Side-chain replacements in a minibinder against a glyoxalase superfamily enzyme

The target is an Arachidicoccus glyoxalase superfamily enzyme, possibly 3-demethylubiquinone-9 3-methyltransferase, or one domain of it.

Target sequence: MQHSAICLWFDGNAEQAISYYSEVIKNVKIISTFYTKTAPPRQGSEVPLTINFEMAGISYMALNGGPAFSFSPAISIMLLCDTQQEIDQAWDHLSKNGKTMQCGWLTDQFGIAWQIVPAKFNEWILSAEPGKSDRVMQAMMQMVKLDAKTLEQA

Starting binder: SKADSERKRRILSSLESILRKVLDKAEKSPDSEDPKLQAFMSAIRLLLKQIKRMKKDIENVSDEEILQIVFAGFNVIFLILEEFGISQ

Modelled complex:
């Protein structure tokens, strides 16, 4: 069996980013932290080189690689939310000091692209009700933050 | 089943309609010669071709494949909207 993780290149602010995400996303867990040239830091006075973490069921390595790279929307994290409260909290938090886009997309202050989507979206798209899928697609195209009730009732 | 196939065809036709409208607007855009917009238009044309193939073989199309093409379509549509302001 193979295992994978997504490596995210940060400009020295990986710890801040993970802490920021954990304020709104459940199941964020630091797995391990690696520092260069050092005995373990006592109070976090050193910036880690890498942090292995899990977030919402996916494994990541955050690399404090410096300013050479920036994120693009060619990669995005799709966050599936069970409730409108989860959508609202994630949307408001992650888009602060970032950029809101359309159809549930945003770019956060660290440059990572997110899609904040109702977990039941697949069920509405696959509905046997004639016209339902079309109405859901049309409604979503008119939204910035997704409204689960509006999509369900479309 | 016949009802199941008809459901899948309706979903694919709805996505096809949206993609064709976006493609038409992109082709008429002042930015239509921009290489990035050209690349997005090519991606839409590939999706439309795939939808046509799926409709011809609908009995062998799974719900997962339906969801995959829907998400692929919306990601292309979103990036066109974000980069060029083009919508249906």
């Amino acid at each position: 069996m193979q295992h994978s993780a997504i490596c995210l290149w940060f400009d020295g602010n990986a710890e801040q980013a993970i802490s920021y995400y954990s304020e709104v996303i459940k199941n964020v867990k630091i797995i391990s932290t690696f520092y260069t040239k050092t005995a373990p830091p006592r109070q976090g006075s050193e910036v880690p080189l890498t942090i292995n973490f899990e977030m919402a069921g996916i494994s990541y390595m955050a690399l404090n690689g410096g300013p050479a790279f920036s994120f693009s929307p060619a990669i995005s994290i799709m966050l599936l939310c069970d409730t409108q409260q989860e959508i609202d909290q994630a949307w408001d938090h992650l888009s602060k000091n970032g950029k809101t886009m359309q159809c549930g997309w945003l770019t956060d202050q660290f440059g990572i692209a997110w899609q904040i989507v109702p977990a039941k979206f697949n069920e509405w798209i696959l509905s046997a009700e004639p016209g339902k899928s079309d109405r859901v697609m049309q409604a979503m195209m008119q939204m910035v933050k997704l409204d689960a009730k509006t999509l369900e009732q479309a | 089943s016949k009802a199941d196939s008809e459901r899948k065809r309706r979903i694919l036709s709805s996505l096809e309609s949206i993609l064709r409208k976006v493609l038409d607007k992109a082709e008429k855009s002042p930015d239509s010669e921009d290489p990035k917009l050209q690349a997005f238009m090519s991606a839409i044309r590939l999706l439309l071709k795939q939808i046509k193939r799926m409709k011809k073989d609908i009995e062998n199309v799974s719900d997962e494949e339906i969801l995959q093409i829907v998400f692929a379509g919306f990601n292309v549509i979103f990036l066109i909207l974000e980069e060029f302001g083009i919508s249906q």

All structures and outcomes here are computed predictions, with no binding measurements behind them.

1. Q: Binder E82 forms a salt bridge with target K99 and touches M101, while binder Q88 meets target M141. What follows from E to I at position 82 with Q to T at position 88? A: The variant scores level with the start, which remains the current lead. I82 touches target P73, M101 and W105, and T88 keeps M141. Added nonpolar contact may offset the lost salt bridge.

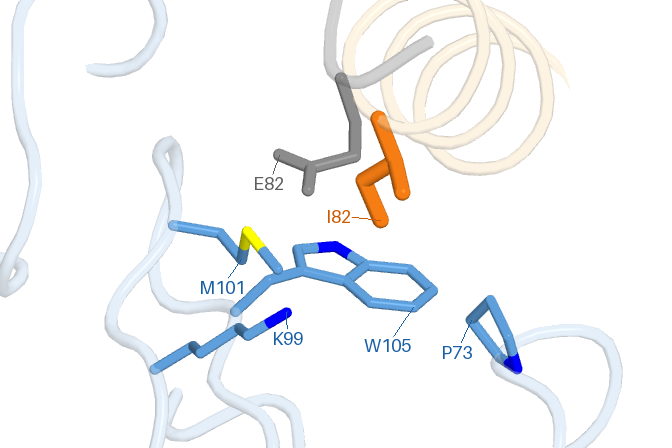
E to I at position 82 near target P73, K99, M101 and W105, with the old side chain gray, the new orange and target residues blue. In every panel, a dashed line is a polar contact in that particular model; the text follows the consensus of the predictions, so the two can differ.

2. Q: Binder L67 rests against target N122, I125 and L126. How does L to R at position 67 fare? A: It comes out behind in the prediction. The binder cannot be placed reliably, perhaps because a charge suits this largely nonpolar patch poorly.

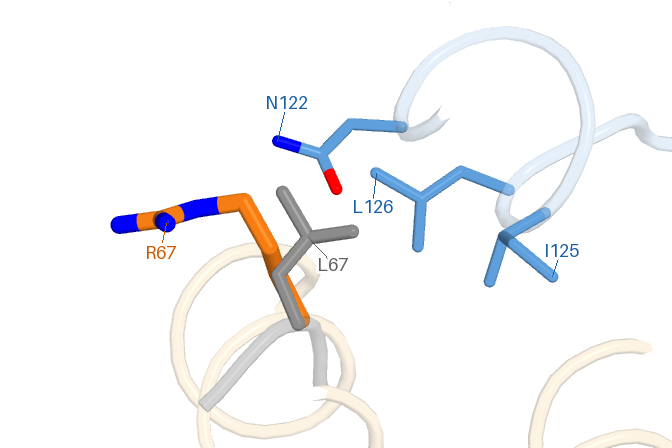
L to R at position 67, with target N122, I125 and L126.

3. Q: Binder I44 has no consistent target contact, and E82 meets target K99 and M101. What about I to L at position 44 with E to N at position 82? A: This variant scores above the start and becomes the current lead. L44 still lacks consistent contact, and N82 keeps M101 without the salt bridge. The contacts do not explain the gain, and neither replacement can be credited alone.

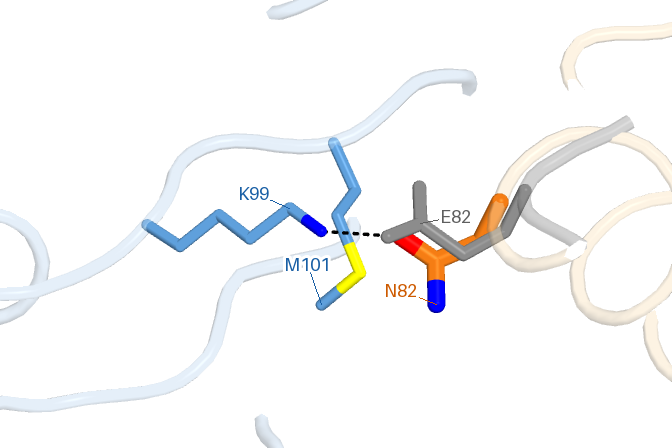
E to N at position 82, beside target K99 and M101.

4. Q: Binder D63 and I66 both touch target L126. What happens with D to F at position 63 and I to V at position 66? A: The pair is predicted to destabilize the complex. F63 still meets L126, but V66 loses steady contact, possibly because valine is too short.

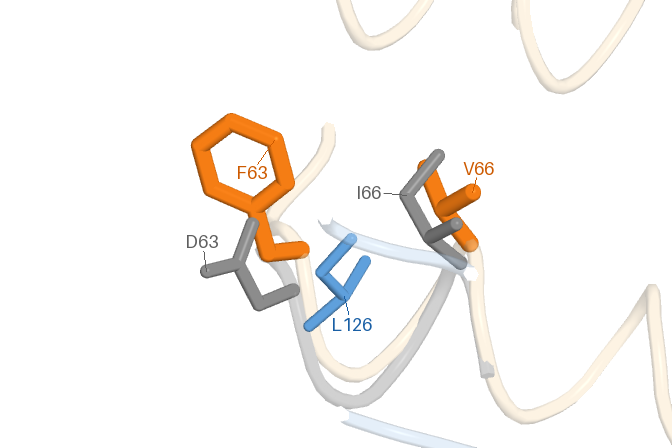
D to F at position 63 and I to V at position 66, around target L126.

5. Q: Binder F78 lies against target M101 and W105, and binder Q88 against target M141. Where do F to L at position 78 and Q to I at position 88 leave the design? A: The prediction is essentially unchanged, so neither is kept. L78 meets target Q102, C103 and W105, while I88 only grazes M141. An aromatic ring at 78 seems dispensable.

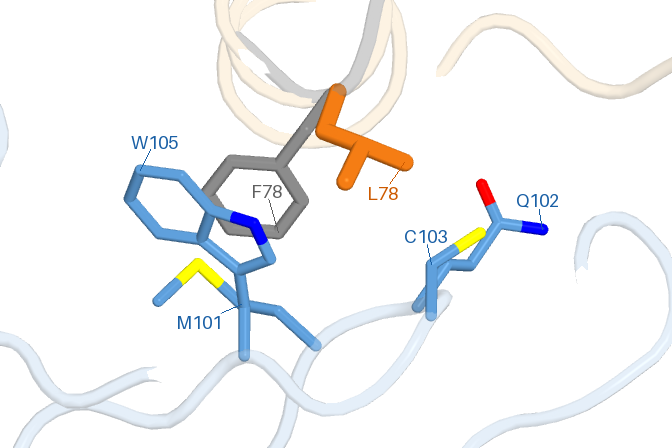
F to L at position 78, with target M101, Q102, C103 and W105.

6. Q: With binder F78 still against target M101 and W105, what does F to P at position 78 do? A: It is predicted to stabilize the complex, and joins the current lead. P78 touches target Q102, C103 and W105. Binder F74 gains target C103 and a backbone hydrogen bond to W105, and binder V70 gains target F121, though the binder's first helix sheds some contacts. Proline lacks an amide hydrogen, so it may free the carbonyl of F74, one turn earlier, to bond with the target.

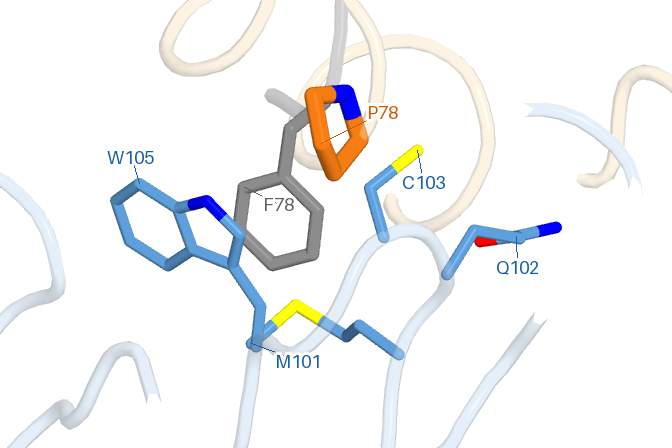
F to P at position 78, with target M101, Q102, C103 and W105.

7. Q: Binder S14 hydrogen-bonds to target D134. How does S to A at position 14 compare? A: It scores about even with the current lead, and serine stays. A14 touches D134 without the hydrogen bond, suggesting that this bond adds little.

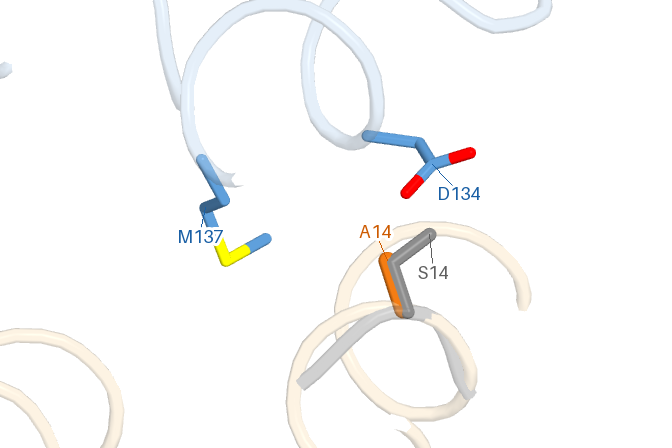
S to A at position 14, near target D134 and M137.

8. Q: Binder V70 touches target F121 and I125, and binder P78 meets target Q102, C103 and W105. What comes of V to I at position 70 with P to R at position 78? A: The variant scores below the current lead. I70 only brushes I125, while R78 keeps W105 and hydrogen-bonds to the backbone of target P73. Binder F74 and N75 lose their hydrogen bonds to target W105 and Q115, which may outweigh the new bond.

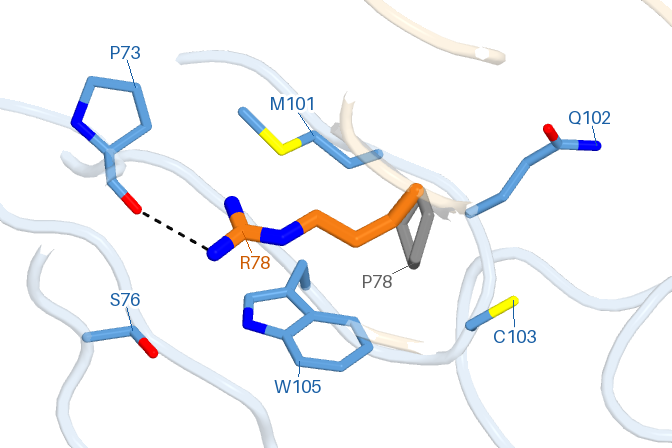
P to R at position 78, with target residues including P73, Q102, C103 and W105.

9. Q: Binder F74 sits among target C103, M137, M140 and M141, its backbone bonded to W105. What is the effect of F to M at position 74? A: In the prediction, methionine comes out behind. Of those contacts, M74 retains only M140 and M141. A flexible chain probably fills this sulfur-rich site less well than a broad, rigid ring.

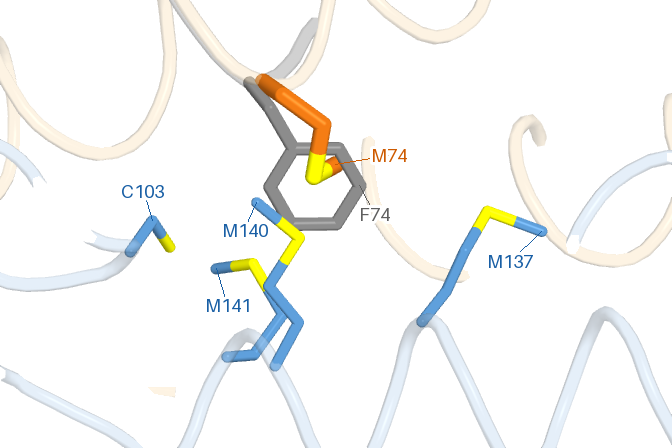
F to M at position 74, among target C103, M137, M140 and M141.

10. Q: Binder N75 touches target W105 and hydrogen-bonds to Q115, while binder P78 meets target Q102, C103 and W105. How do N to D at position 75 and P to S at position 78 perform? A: Together they score below the current lead. D75 preserves its partners and S78 hydrogen-bonds to W105, but binder F74 loses its backbone bond. Serine may not reproduce proline's geometry, though the new charge could also matter.

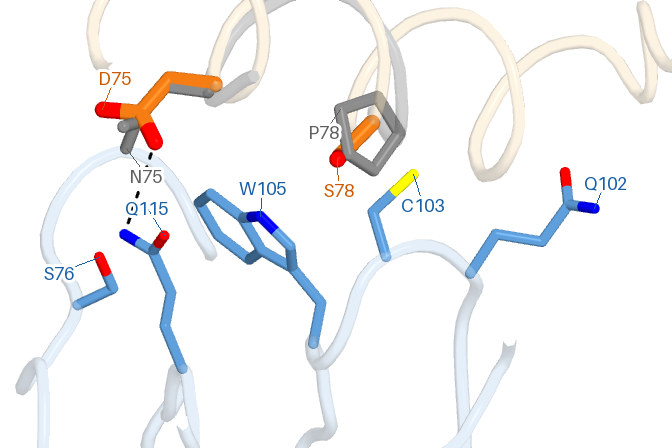
N to D at position 75 and P to S at position 78, near target Q102, C103, W105 and Q115.

11. Q: Binder F74 occupies the target's methionine cluster, and binder L81 touches target Q102. What about F to L at position 74 with L to I at position 81? A: These replacements are predicted to destabilize the complex. I81 keeps Q102, but L74 reaches only target F121 and M140, without the bond to W105. The missing ring is the likelier cause.

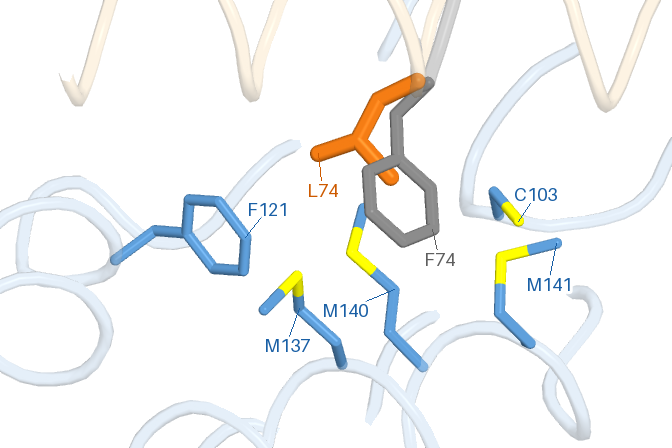
F to L at position 74, among target C103, F121, M137, M140 and M141.

12. Q: Binder R7 hydrogen-bonds to the backbone of target L126 and touches A128, while binder I11 meets target I125. What follows from R to Q at position 7 with I to F at position 11? A: The variant comes out far behind in the prediction. Q7 bonds instead to the backbone of target E129, and F11 spreads across target I125, S133, D134 and M137. Binder S14 switches from target D134 to Q138, suggesting a displaced first helix.

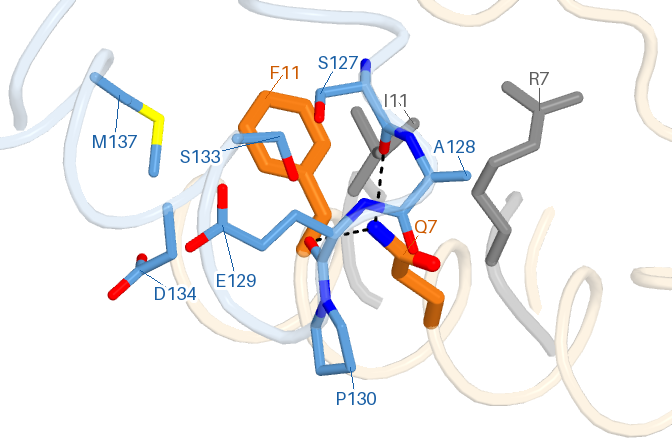
R to Q at position 7 and I to F at position 11, near target A128, E129, S133, D134 and M137.

13. Q: Binder R10 skims target A128, P130 and G131, and binder F74 fills the methionine cluster. How do R to I at position 10 and F to D at position 74 fare? A: They score far below the current lead. No dependable bound arrangement emerges. Burying a carboxylate among methionines is probably costly, although that replacement is not tested alone.

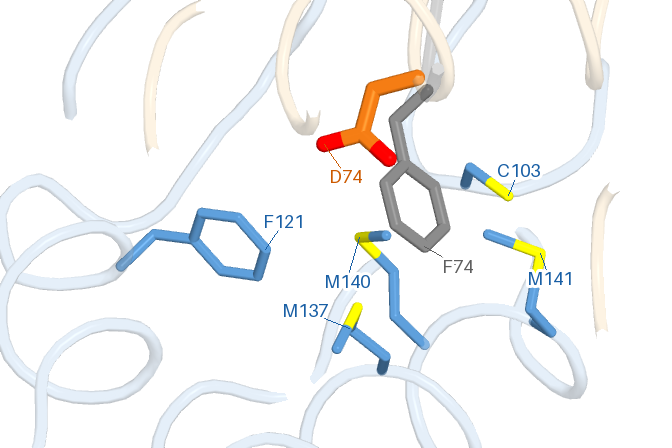
F to D at position 74, with target C103, F121, M137, M140 and M141.

14. Q: Binder R10 lightly contacts the target loop around P130, and binder P78 meets target Q102, C103 and W105. What happens with R to Y at position 10 and P to L at position 78? A: The pair is predicted to destabilize the complex greatly. Y10 touches target G131 and D134. L78 keeps proline's partners, yet binder F74 loses C103 and its bond to W105. This fits a backbone role for proline, though tyrosine may share the blame.

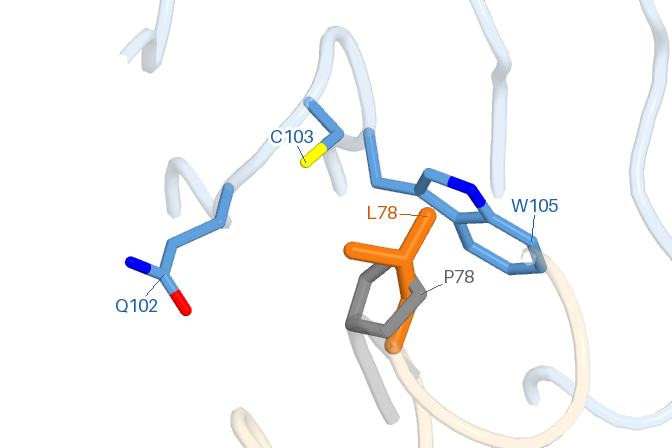
P to L at position 78, beside target Q102, C103 and W105.

15. Q: Binder N82 touches target M101. What does N to I at position 82 do? A: It scores below the current lead. I82 keeps M101, but binder P78 loses target Q102 and binder L79 loses M101. The branched side chain may disturb its neighbors' fit.

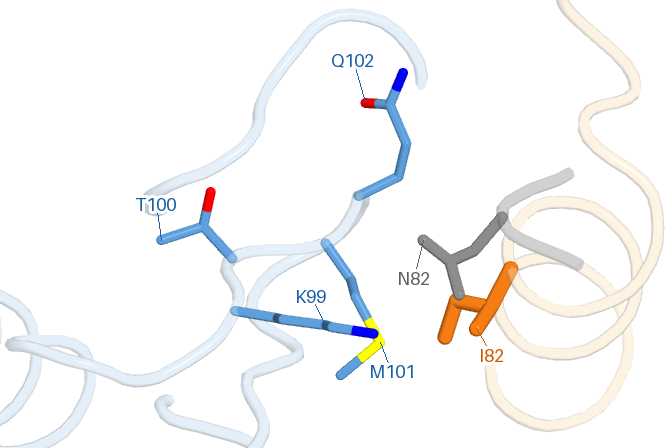
N to I at position 82, near target K99, T100, M101 and Q102.

16. Q: Binder F71 contacts target M78 and F121, and binder L79 contacts target P73, M101 and W105. What comes of F to H at position 71 with L to H at position 79? A: The variant comes out ahead in the prediction and becomes the current lead. H71 gives up M78, keeps F121 and hydrogen-bonds to target N122, while H79 retains leucine's partners. Polar rings may suit these sites, but their separate contributions are unknown.

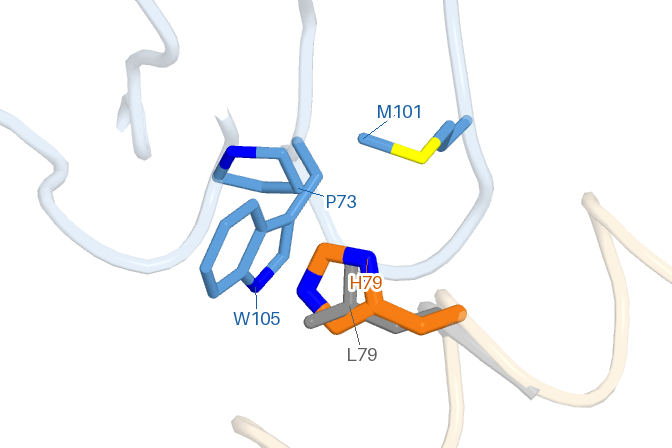
L to H at position 79, with target P73, M101 and W105.

The best design overall is variant 16, which carries L44, H71, P78, H79 and N82. It scores far above the start, and its interface is predicted with confidence.

Final binder: SKADSERKRRILSSLESILRKVLDKAEKSPDSEDPKLQAFMSALRLLLKQIKRMKKDIENVSDEEILQIVHAGFNVIPHILNEFGISQ

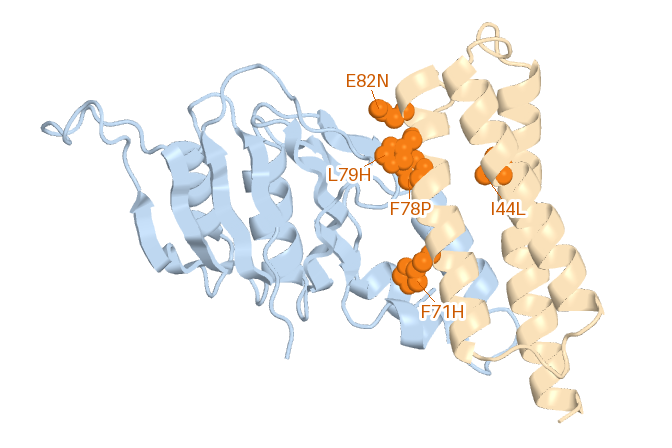
The final complex, with the target pale blue, the binder pale orange and side chains that differ from the start as orange spheres.

The predictions favor an interface centered on the binder's third helix: phenylalanine at 74 for target M137, M140 and M141, leucine at 67 for target I125 and L126, and proline at 78, which appears to allow a backbone bond to target W105. Around this core they favor binder histidines at 71 and 79, tested only together, and asparagine over isoleucine at 82. Binder R7, I11, I66 and N75 seem worth keeping on the evidence of paired replacements, while position 14 accepts serine or alanine. The predictions disfavor a charge at 67, nonaromatic side chains at 74, and every tested variant that removes the proline at 78.